# Design review of a minibinder against a toxin

The target was a toxin, or possibly one domain of it. Its binding site combined a helical face, where hydrophobic side chains lay among charged ones, with a short strand near the N-terminus.

Target sequence: MVQCKFTNSAKRDLEDITDYTLKHWGRQQTIKYLDEIHNKAMALSLNPNIGTLRNDIYPTLLSFPTKKHILYYLKQEYGIIIVRVLHKHMYYKLHNFPNLNNLK

Starting binder sequence: MSEESQELAIAGLILFLLTLDSADLPEKEKAALRAQANRMAKKAENGELTVEELAGFVVALKDAGQEPMSKMMKHFLDSVDEDMNQ

Backbone model:
């Protein structure tokens, strides 16, 4: 059975997204968007190689888009770990991905 | 709970389901929690979820040693309580 895990940073990203979308999009659109993220995270855990390599940020880092954000993740023996969920169309550097060396 | 509180609870339950695999729990316990969260979400869709059920879930997660998930769900419980006080 494959698993999709989230780092503490990714969980905080999801909480921030939820609060933002509740305030600005309303509850029904927030539920719909969280469902999209959930379904894509599950799809990625089953087929991690569909993402785009981001070796420019960190070796082996993968990315995959949602409607407004990008899921950044690493392949693991159990499936994947999502390390950040960050807004689209912004430039990110290694410092935006703390603790990649200490993943559990 | 109001319709707004029911929808807020649904958002929290989906976020819980997203992060459940990250929990250090046996697969049997994860399956039970997933089933419970899905039942609660269905009740909330029907306007039938109670504050007591949501609070009981927060306590159950804390008692199971799942502090991060318990704190996350408490954030939504506190938001529901604030709506009820208005």
């Amino acid at each position: 059975m494959v698993q999709c895990k989230f780092t503490n940073s990714a969980k905080r990203d999801l909480e921030d997204i939820t609060d933002y979308t509740l305030k600005h999009w309303g509850r029904q659109q927030t539920i719909k968007y969280l469902d999209e993220i959930h379904n894509k995270a599950m799809a990625l855990s089953l087929n991690p190689n569909i993402g785009t390599l981001r070796n420019d940020i960190y070796p082996t880092l993968l990315s995959f888009p949602t409607k407004k954000h990008i899921l950044y993740y690493l392949k693991q023996e159990y499936g994947i770990i999502i390390v950040r969920v960050l807004h689209k169309h912004m430039y990110y550097k290694l410092h935006n991905f703390p603790n990649l060396n200490n993943l559990k | 709970m109001s319709e707004e509180s029911q929808e807020l609870a649904i958002a929290g339950l989906i976020l819980f389901l997203l992060t459940l695999d990250s929990a250090d729990l046996p697969e049997k316990e994860k399956a039970a929690l997933r089933a419970q969260a899905n039942r609660m979400a269905k009740k909330a869709e029907n306007g039938e979820l109670t504050v007591e059920e949501l609070a009981g879930f927060v306590v159950a997660l804390k008692d199971a040693g799942q502090e991060p998930m318990s704190k996350m769900m408490k954030h939504f419980l506190d938001s529901v309580d604030e709506d009820m006080n208005q």

The 86-residue starting binder met this site with its first and fourth helices. All structures and binding outcomes here came from computation, with no experimental measurement behind them. Each trial made replacements in the best design so far and was judged against it.

Trial 1. Glutamate 4 to aspartate and isoleucine 14 to valine greatly reduced predicted binding. In the binder's first helix, Glu4 had made a backbone hydrogen bond with target Arg27, and Ile14 had rested against target Ile31 and Leu34. Both replacements shortened a contacting side chain, but the variant could not be placed reliably, and neither could be blamed alone.

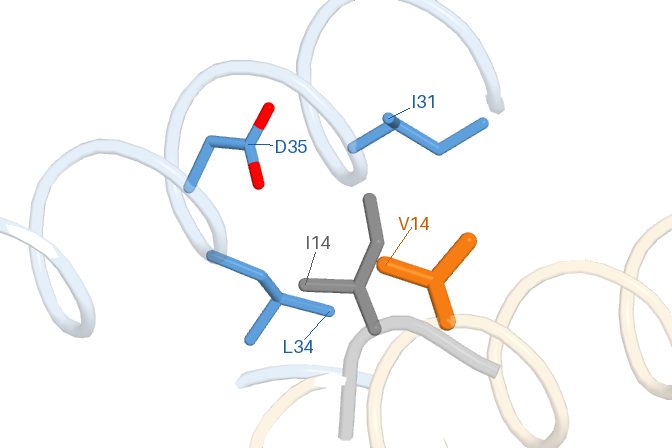
Isoleucine 14 to valine beside target Ile31, Leu34 and Asp35, with the old side chain gray, the new one orange and target residues blue. In every panel, a dashed line is a polar contact in that particular model; the text goes by what most predictions agree on, which may be fewer bonds.

Trial 2. With glutamate 4 to tyrosine and leucine 8 to glutamine, the design ranked far worse. No dependable complex emerged. Removing the acid beside target Arg27, or making the contact with target Leu22 polar, may have loosened this end of the helix.

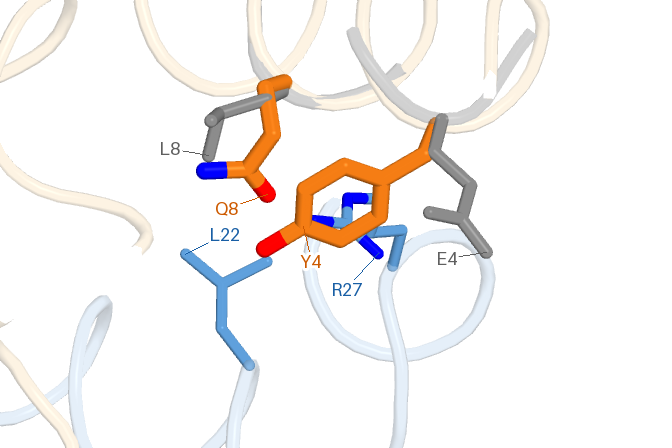
Leucine 8 to glutamine and glutamate 4 to tyrosine, overlaid on the earlier pose near target Leu22 and Arg27.

Trial 3. Aspartate 21 to proline and valine 59 to glutamine improved predicted binding, and both were carried forward. Binder Asp21 had leaned on target Gln3, whereas Pro21 only grazed the target strand from Gln3 to Lys5. Position 59, in the third helix, had no consistent target contact before or after. The contacts did not explain the gain.

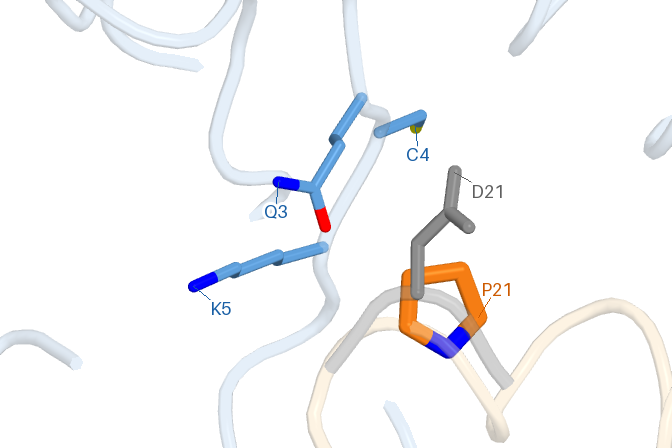
Aspartate 21 to proline beside target Gln3, Cys4 and Lys5.

Trial 4. Leucine 15 to alanine and glutamate 27 to glutamine made predicted binding much weaker. Binder Leu15 had covered target Leu14, Glu15 and Thr18, while Glu27, in the second helix, only brushed target Gln3. The variant's placement was uncertain. Lost leucine packing was a plausible cause, though it was not isolated.

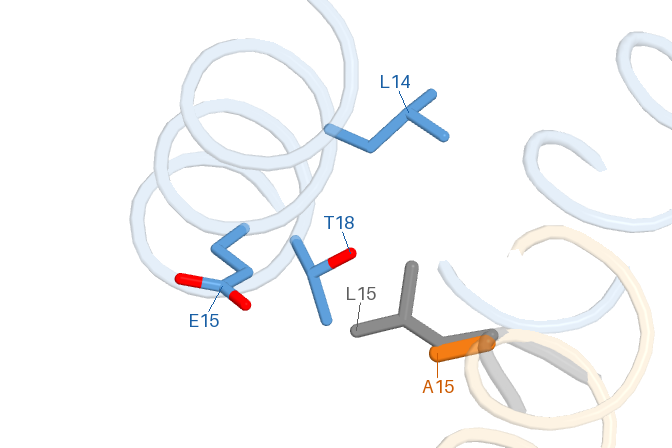
Leucine 15 to alanine, overlaid on the earlier pose near target Leu14, Glu15 and Thr18.

Trial 5. Isoleucine 14 to tyrosine with leucine 15 to arginine was far inferior by the score. The original side chains had met a largely hydrophobic surface including target Leu14, Ile31 and Leu34. Added bulk, or a buried charge at binder position 15, may have interfered, but no reliable model showed how.

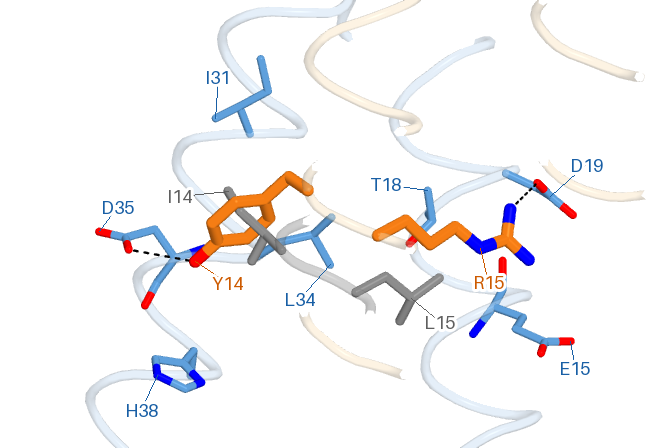
Isoleucine 14 to tyrosine and leucine 15 to arginine among target Glu15, Thr18, Ile31 and Leu34.

Trial 6. Glutamate 27 to proline was predicted to diminish binding sharply. Binder Glu27 had made only glancing contact with target Gln3, too little to explain why the variant lacked a settled position. Proline may have disturbed the second helix, since it cannot donate a backbone hydrogen bond.

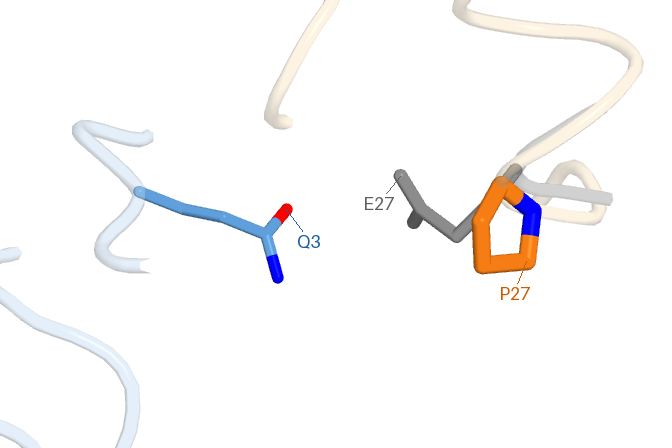
Glutamate 27 to proline near target Gln3.

Trial 7. Leucine 8 to tyrosine and leucine 18 to valine ranked much worse. Binder Leu8 had touched target Leu22, and binder Leu18 had nestled among target Phe6, Leu14, Ile37 and His38. Valine may have underfilled that pocket, or tyrosine crowded its neighbors; the complex was too uncertain to tell.

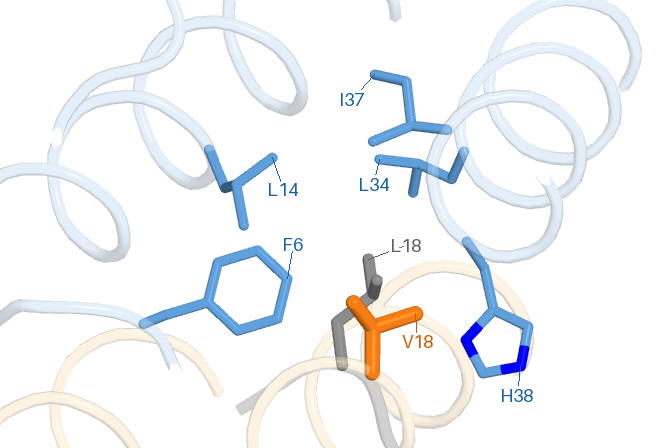
Leucine 18 to valine among target Phe6, Leu14, Ile37 and His38.

Trial 8. After alanine 11 to lysine and aspartate 83 to glutamine, predicted binding was greatly reduced. Binder Ala11 had lightly touched target Thr30, Ile31 and Leu34, where a long, charged side chain probably fitted poorly. Binder Asp83 had formed a salt bridge with target Arg27, which glutamine could not reproduce. No trustworthy arrangement was found.

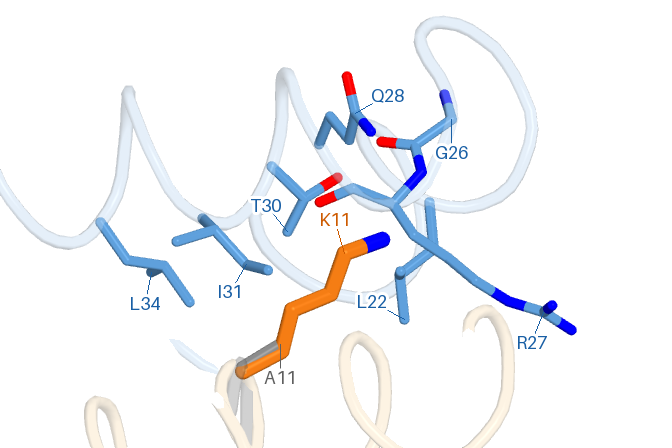
Alanine 11 to lysine, overlaid on the earlier pose near target Thr30, Ile31 and Leu34.

Trial 9. Isoleucine 14 to arginine made predicted binding much stronger and was kept. Where isoleucine had lain against target Ile31 and Leu34, arginine formed a salt bridge with target Asp35 and both packed against and hydrogen-bonded to target His38. Its length and charge apparently suited the polar rim of the hydrophobic patch. The binder also shifted: its Glu4 gained contacts with target Gln28, and its Leu8 reached target Ile31, while its Glu7 and Ile10 lost packing.

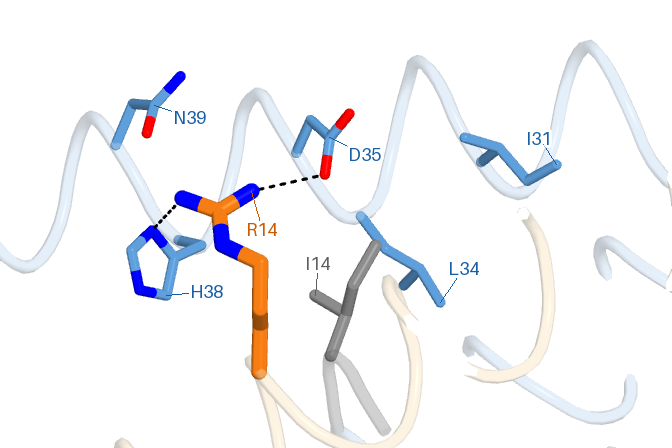
Isoleucine 14 to arginine near target Ile31, Leu34, Asp35 and His38.

Trial 10. Threonine 19 to aspartate with serine 79 to glutamine was markedly inferior by the score. Binder Thr19 had sat against target Phe6 and Lys11. Ser79, in the fourth helix, had touched target Leu22 and hydrogen-bonded to target Arg27. New charge or extra length could have disrupted these contacts, though the variant had no convincing placement.

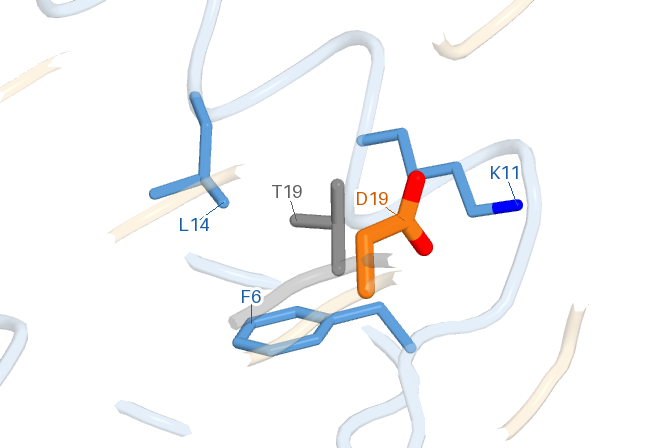
Threonine 19 to aspartate near target Phe6, Lys11 and Leu14.

Trial 11. Glutamate 4 to aspartate and leucine 8 to tryptophan strongly reduced predicted binding. Binder Asp4 kept the salt bridge to target Arg27 and the hydrogen bond to target Gln28, but lost packing against both. Tryptophan retained leucine's partners and added target Thr30. Despite other small gains, binder Arg14 lost target His38 and binder Leu15 lost target Leu14, suggesting that the pair unseated the middle of the helix.

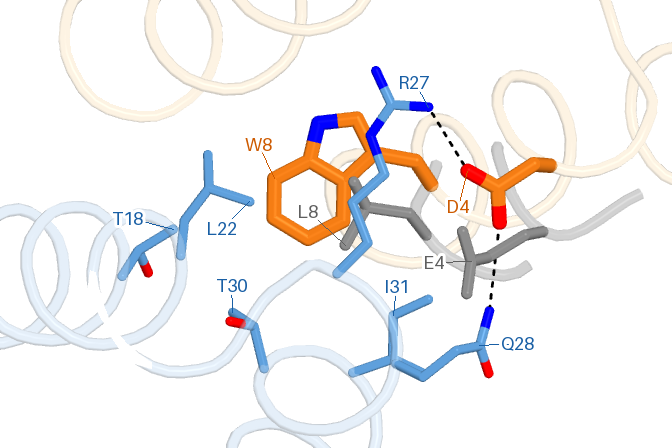
Leucine 8 to tryptophan and glutamate 4 to aspartate near target Leu22, Arg27, Gln28 and Thr30.

Trial 12. With glutamate 4 to proline and threonine 19 to glutamate, predicted binding was far weaker. Proline removed the acid paired with target Arg27, while glutamate introduced a longer, charged group where threonine had met target Phe6 and Lys11. Either might explain the absence of a well-defined complex.

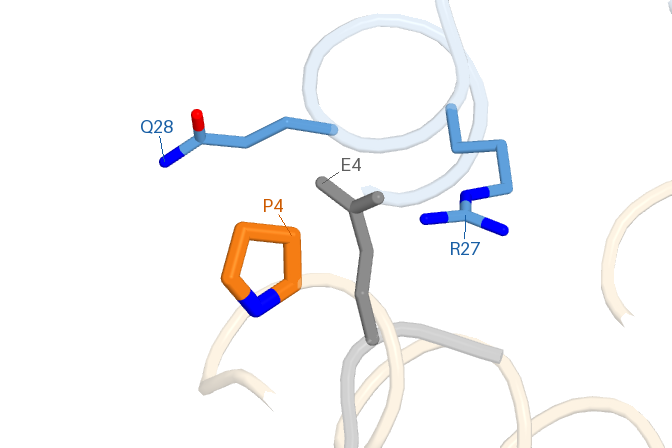
Glutamate 4 to proline beside target Arg27 and Gln28.

Trial 13. Aspartate 81 to isoleucine left predicted binding essentially unchanged and was not kept. Neither side chain at this fourth-helix position made lasting contact with the target, which probably explained the indifference.

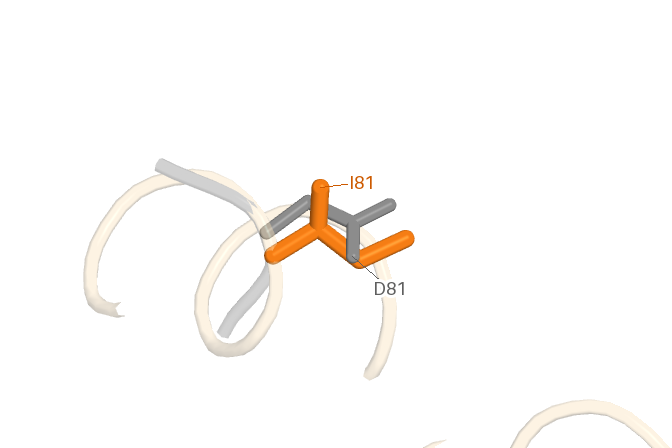
Aspartate 81 to isoleucine, with no target residue close enough to draw.

Trial 14. Threonine 19 to aspartate and methionine 72 to phenylalanine ranked far worse. Binder Asp19 gained a salt bridge to target Lys11 and a hydrogen bond to the backbone of target Phe6. Binder Met72 had contacted target Glu15 and Thr18, whereas phenylalanine met target Leu14, which binder Leu15 no longer touched. The new polar bonds may not have repaid the cost of burying an acid or rearranging the packing.

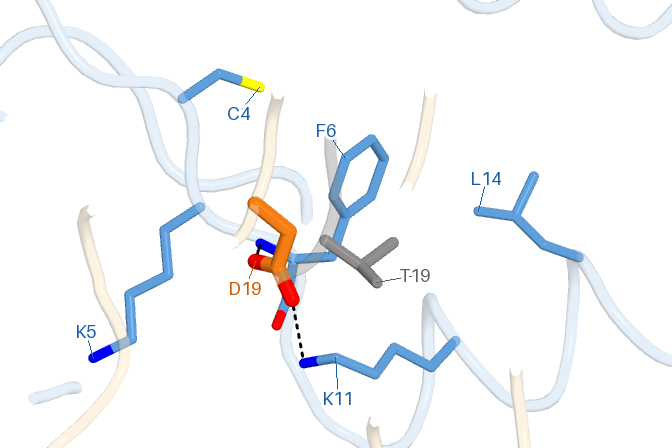
Threonine 19 to aspartate beside target Lys5, Phe6 and Lys11.

Trial 15. Phenylalanine 76 to isoleucine and aspartate 83 to alanine were predicted to boost binding, and both were kept. Binder Ile76 held target Thr18 but gave up target Leu34. Binder Asp83, by then only packing against target Arg27, became an alanine that scarcely reached it. Elsewhere, binder Glu7, Leu8 and Ala11 gained packing, although Glu7 lost a hydrogen bond and Leu15 a contact. The smaller side chains may together have let the first helix settle more favorably.

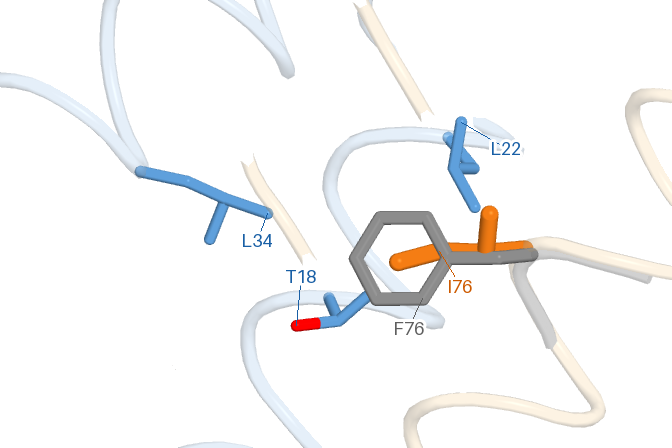
Phenylalanine 76 to isoleucine near target Thr18, Leu22 and Leu34.

Trial 16. Leucine 18 to isoleucine with histidine 75 to arginine ranked about the same and was not adopted. Binder Ile18 kept target Phe6, His38 and Met42 but lost target Cys4. Binder Arg75 exchanged histidine's hydrogen bond to target Glu15 for a salt bridge with target Asp19. Gains and losses may have balanced.

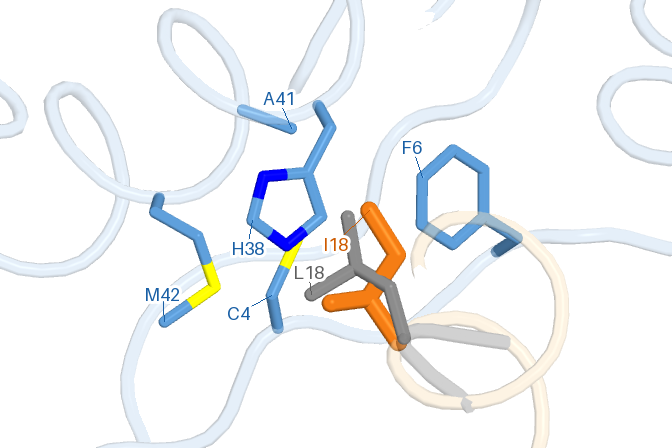
Leucine 18 to isoleucine among target Cys4, Phe6, His38 and Met42.

The best design overall came from trial 15 and ranked far better than the start. It carried Arg14, Pro21, Gln59, Ile76 and Ala83, and its interface was predicted with confidence.

Final binder sequence: MSEESQELAIAGLRLFLLTLPSADLPEKEKAALRAQANRMAKKAENGELTVEELAGFVQALKDAGQEPMSKMMKHILDSVDEAMNQ

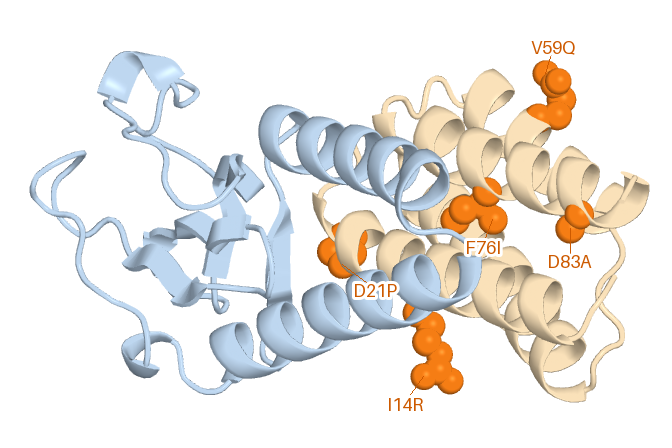
The final complex, with the target pale blue, the binder pale orange and side chains differing from the start as orange spheres.

The predictions favored a first helix with an aliphatic face: binder Leu8 against target Leu22 and Ile31, small Ala11 against target Leu34, Leu15 against target Leu14, and leucine or perhaps isoleucine at 18 beside target Phe6. Polar binder residues flanked it, with Glu4 at target Arg27 and Gln28, and neutral Thr19 and Ser22 at target Phe6 and Lys11. Arginine at 14 was the only gain isolated by a single replacement, although the final model showed its packing against target His38 without the earlier polar bonds. In the fourth helix, the favored design placed Met72 and Ile76 on target Thr18, His75 at target Glu15 and Asp19, and Ser79 at target Arg27.

The predictions disfavored proline at binder position 27. They also disfavored variants that replaced Glu4 or Leu15, or carried aromatic or polar residues at 8, lysine at 11, valine or tyrosine at 14, valine at 18 or acids at 19. Those replacements were tested only in pairs, so their individual costs remained uncertain.